The target was a four-helix bundle copper-binding protein from Algoriphagus.

Target sequence: MTSLTPLKSDLCNALEQCIKDVQLLISTIKHGSDMKEFIAVAEHCLEACMACLDACESGRFDRGIMMADSAEACALCADQCESLDLPESRKCLASCKICLEELFHLLA

Starting nanobody (both chains numbered sequentially, not by an antibody scheme): QVQLVESGGGLVQAEGSLRLSCLVSGDTSLAVALGWYRQAPGKQREFVARIYRSGYLLYADSVRGRFTISKDNSKKTLYLQMGSLQPEDTAVYYCRLQSPYDYWGQGTQVTVSS

All structures and outcomes here were predicted by computation, and none was measured.

The first trial made the change Q98L in the binder's CDR3, where the glutamine grazed target A75 and L100. With leucine, engagement with the target was predicted to be severely impaired. No reliable binding pose emerged, a result those faint contacts did not explain. The starting design remained the reference.

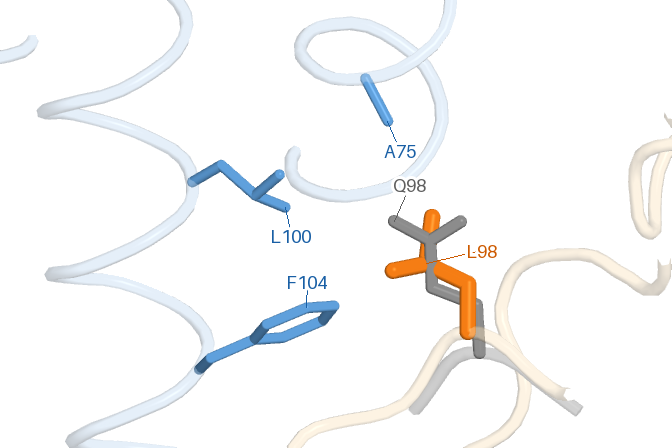
Q98L near target A75, L100 and F104, with the old side chain in gray, the new one in orange and target residues in blue. Here and below, any dashes link polar atoms that lie close in one sampled model; a bond that most other predictions lack is treated as absent in the text.

Trial 2 tested L58Y in CDR2, where the leucine rested against target D79. The predicted effect on binding was favorable. Tyrosine kept that packing and added a hydrogen bond to the D79 backbone, while binder Y52 gained one to the backbone of target A75. These bonds probably anchored CDR2 more firmly, and the variant became the reference.

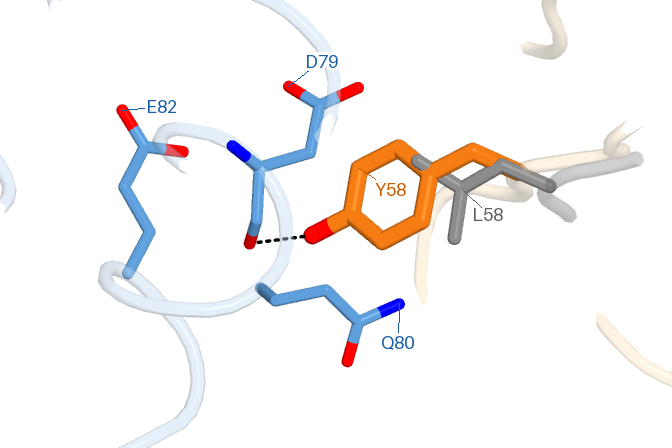
L58Y beside target D79, Q80 and E82.

Trial 3 introduced Y58E, replacing the tyrosine that packed and hydrogen-bonded at target D79. The change badly hurt predicted binding and was dropped. The complex could not be modelled with confidence, plausibly because glutamate removed the ring and brought negative charge toward target D79 and E82.

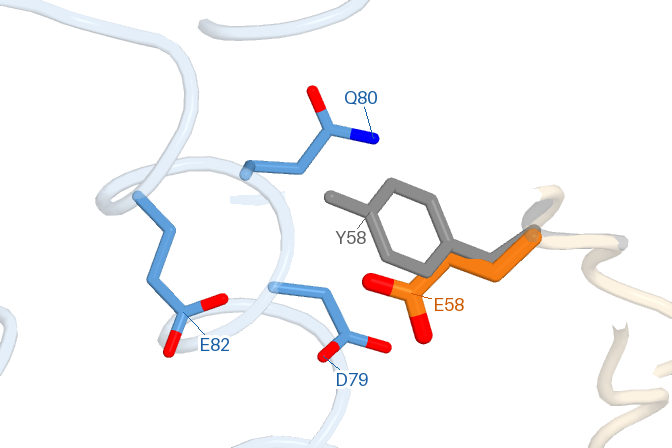
Y58E, laid onto the reference pose, beside target D79, Q80 and E82.

Trial 4 made S99R in CDR3, where the serine only brushed target F104. With arginine, the binder was expected to engage far less well, so serine stayed. No dependable pose was found. A long, charged side chain may have fitted poorly beside this nonpolar patch.

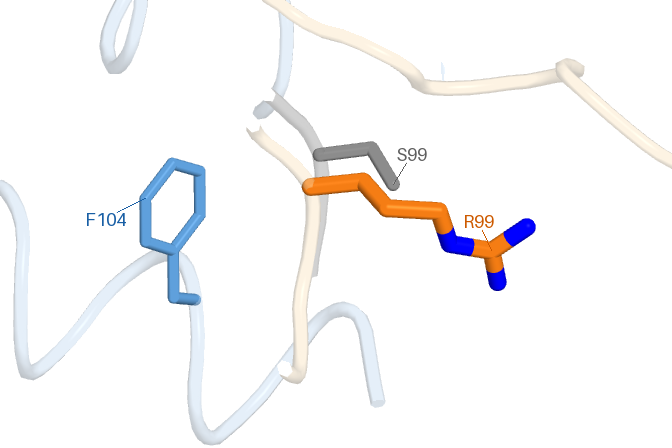
S99R near target F104.

Trial 5 tested Y56P in CDR2. The tyrosine lay against target L76 and hydrogen-bonded to Q80. The computed effect on binding was essentially null, and the reference was unchanged. Proline kept the L76 contact without the hydrogen bond, and binder R53 stopped packing against target E72. Neither lost interaction appeared essential.

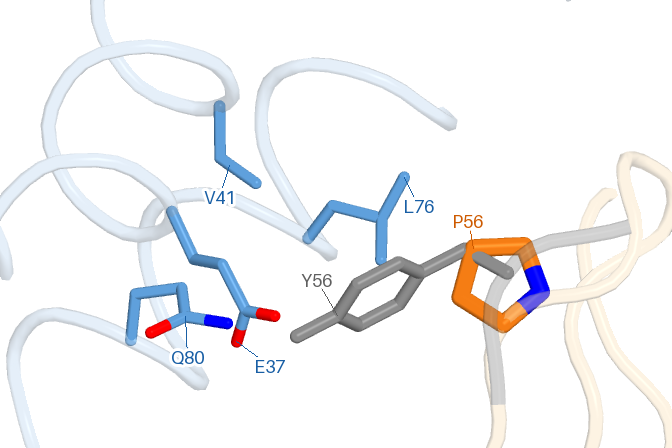
Y56P among target E37, V41, L76 and Q80.

Trial 6 introduced V32W in CDR1, where valine nestled against target A71, E72 and F104. The change greatly hurt predicted binding and was discarded. The model gave no trustworthy pose, probably because the indole was too large for the space between the target's helices.

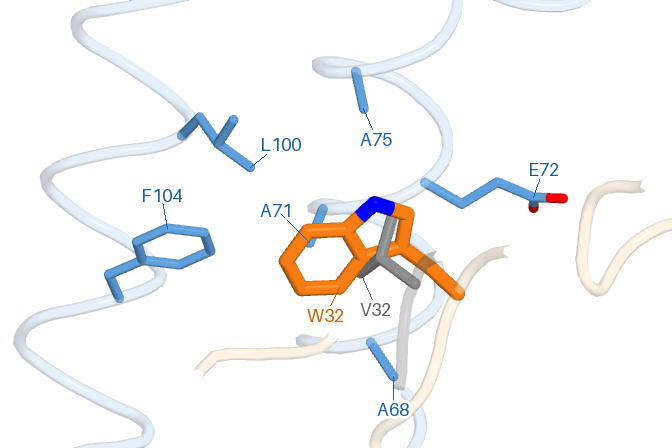
V32W among target A68, A71, E72, A75, L100 and F104.

Trial 7 combined Y52H, S54R and S99I. Binder Y52 packed against target E72, A75 and L76 and hydrogen-bonded to D79 and the A75 backbone. Binder S54 hydrogen-bonded to E72 through both backbone and side chain, and S99 skimmed F104. Predicted engagement was severely impaired, and none of the changes was kept. The binder had no settled placement. Losing the well-connected tyrosine was a plausible cause, but the changes could not be separated.

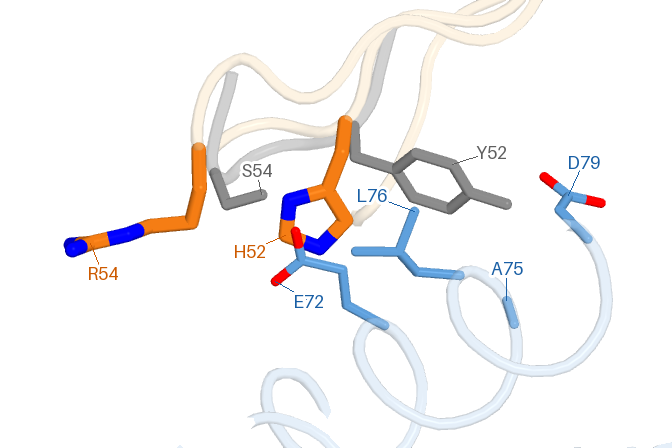
Y52H and S54R, laid onto the reference pose, near target E72, A75, L76 and D79.

Trial 8 tested L30Y in CDR1, where the leucine of the reference touched target G64. The modelled effect on binding was favorable, and this became the new reference. Tyrosine spanned target G64, A68 and L107, although binder R53 lost its packing against E72. The broad ring likely suited the shallow surface left by the small glycine and alanine.

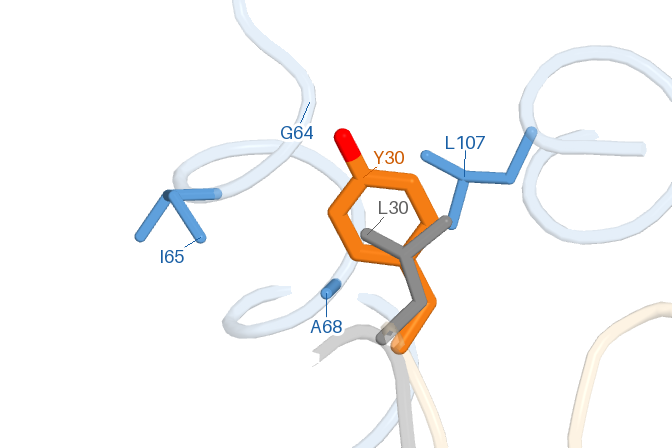
L30Y beside target G64, I65, A68 and L107.

Trial 9 combined R50L, Y56R and S99D. In CDR2, R50 formed a salt bridge with target D79, and Y56 contacted L76 and hydrogen-bonded to Q80. Binder S99 lightly touched target F104. Together the changes sharply hurt predicted binding and were set aside. No convincing pose remained. Removing the salt bridge may have contributed, though no single change could be blamed.

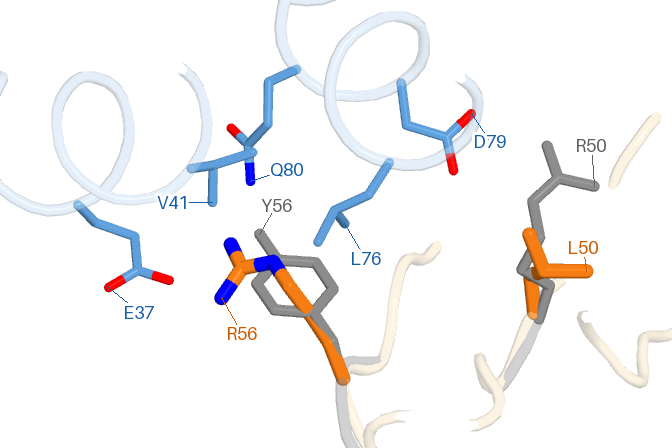
Y56R and R50L, laid onto the reference pose, near target E37, V41, L76, D79 and Q80.

Trial 10 made R50S alone, replacing the arginine paired with target D79. With serine, engagement was predicted to be far weaker, so arginine stayed. The pose again became uncertain. Serine, like leucine, could not supply a positive charge, which suggested that the salt bridge helped hold the binder in place.

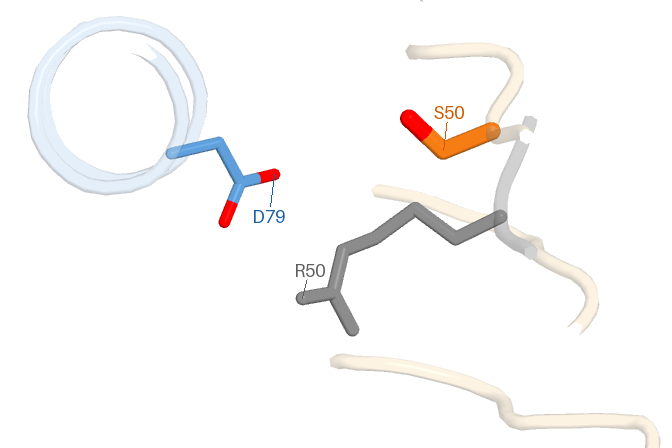
R50S near target D79.

Trial 11 tested Y101E in CDR3, where the tyrosine leaned on target A108 at the end of the chain. The predicted effect on binding was about null, and the reference kept tyrosine. Glutamate made no lasting contact with the target, so this peripheral packing seemed to contribute little.

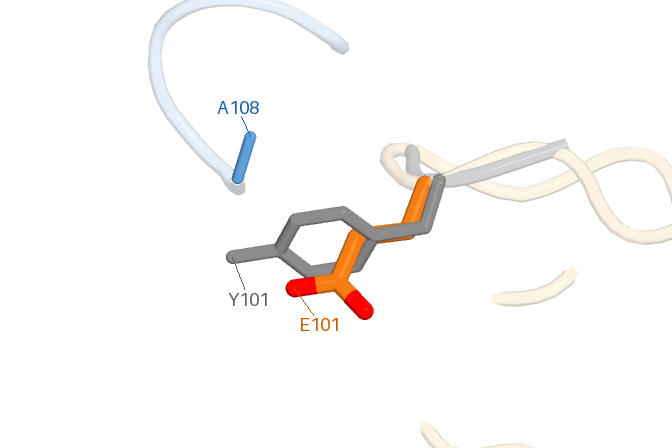
Y101E near target A108.

Trial 12 introduced V32I, replacing the valine that sat against target A71, E72 and F104. The change helped predicted binding and entered the reference. Isoleucine touched the same residues. Its extra methylene probably filled a space more snugly, where tryptophan had seemingly been too bulky.

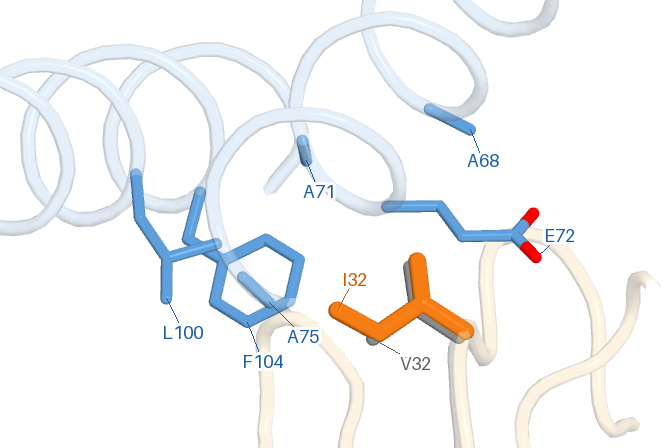
V32I among target A68, A71, E72, A75, L100 and F104.

Trial 13 combined R53N, S54I and Q98W. In CDR2, R53 formed salt bridges with target D69 and E72, and S54 hydrogen-bonded to E72 through backbone and side chain. Binder Q98 now packed against target F104. With all three changes, predicted engagement was enhanced, and the variant became the reference.

Binder N53 gave up the salt bridges but packed against target E72, and both N53 and I54 hydrogen-bonded to it through their backbones. Binder W98 covered target A75, L100 and F104. That wider coverage may have helped, but no change was isolated, and the earlier leucine result argued against hydrophobicity alone being enough at 98.

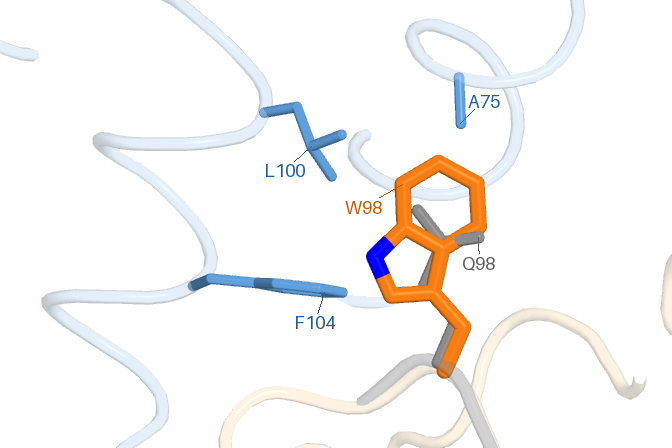
Q98W beside target A75, L100 and F104.

Trial 14 tested N53G, replacing the asparagine that packed against target E72 and bonded to it through the backbone. The computed effect on binding was strongly unfavorable, and asparagine stayed. No credible pose was obtained. Glycine could in principle make the same backbone bond, so lost packing or a more flexible loop was the likelier cause.

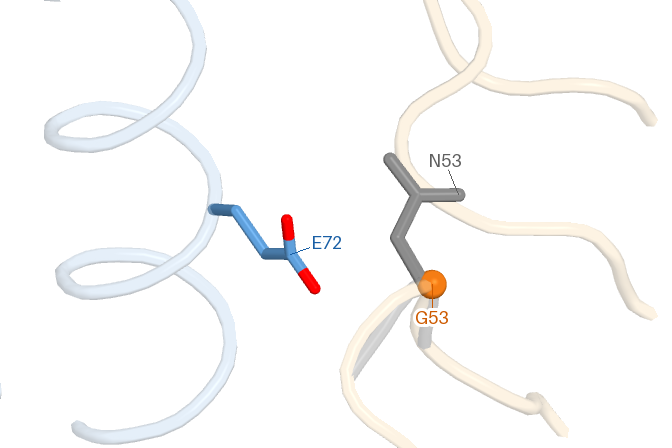
N53G, laid onto the reference pose, near target E72.

Trial 15 made Y58E in the current reference, whose tyrosine still packed against target D79 and bonded to its backbone. The change again badly hurt predicted binding and was dropped. The binder could not be placed reliably, suggesting that gains elsewhere did not offset an acid facing this acidic patch.

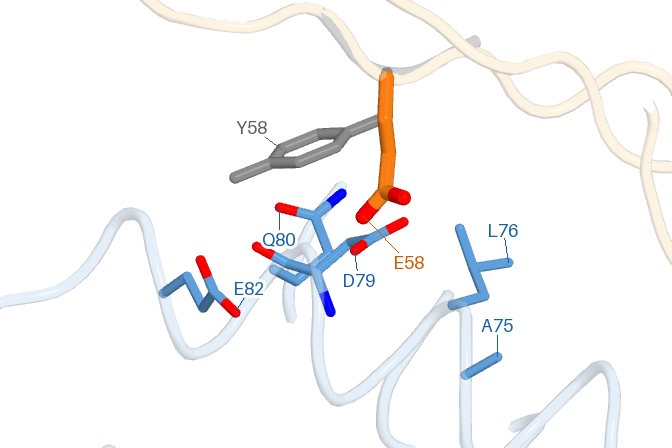
Y58E, laid onto the reference pose, near target A75, L76, D79, Q80 and E82.

Trial 16 tested Y30S, replacing the ring that lay across target G64, A68 and L107. With serine, expected engagement was severely impaired, and tyrosine stayed. No well-defined pose survived. The order of tyrosine, then leucine, then serine suggested that this site rewarded a large packing surface.

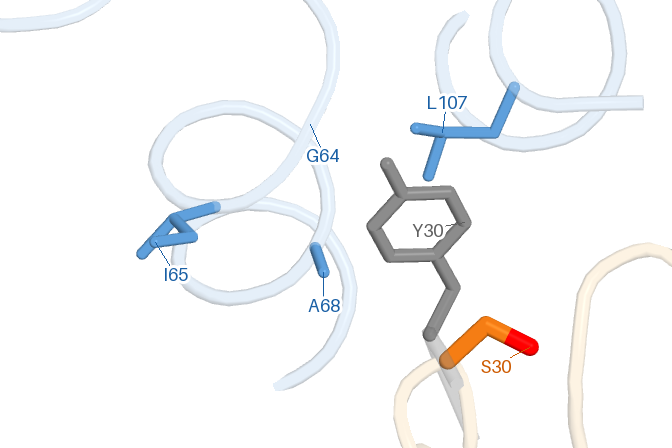
Y30S, laid onto the reference pose, near target G64, I65, A68 and L107.

The best design was the reference from trial 13, carrying L30Y, V32I, R53N, S54I, L58Y and Q98W. Its predicted binding was far better than that of the start, and its interface was modelled with confidence.

Final sequence: QVQLVESGGGLVQAEGSLRLSCLVSGDTSYAIALGWYRQAPGKQREFVARIYNIGYLYYADSVRGRFTISKDNSKKTLYLQMGSLQPEDTAVYYCRLWSPYDYWGQGTQVTVSS

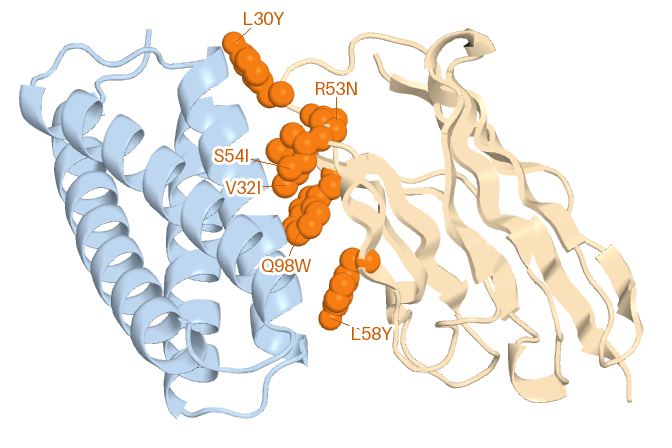
The final complex, with the target in pale blue, the binder in pale orange and the side chains that differ from the start as orange spheres.

The predictions favored a binder that covered the target's nonpolar helical surface and met its acidic residues with well-placed partners. Nonpolar coverage came from a broad ring at binder position 30 over target G64, A68 and L107, and from a medium branched side chain at 32 against A71, E72 and F104. Binder W98, supported only as part of a combination, extended it over target A75, L100 and F104, while binder P100 lay against target F104, L107 and A108.

Around target D79, the predictions favored arginine at binder position 50 and tyrosine at 58, alongside the packing and hydrogen bonds of binder Y52. Target E72 was met by the backbones of binder residues 53 and 54, so a salt bridge there was not required. Binder positions 56 and 101 tolerated proline and glutamate, respectively. The changes to avoid, by these predictions, were serine at 30 or 50, tryptophan at 32, glycine at 53, glutamate at 58, leucine at 98 and arginine at 99, where no design that replaced the small serine held up.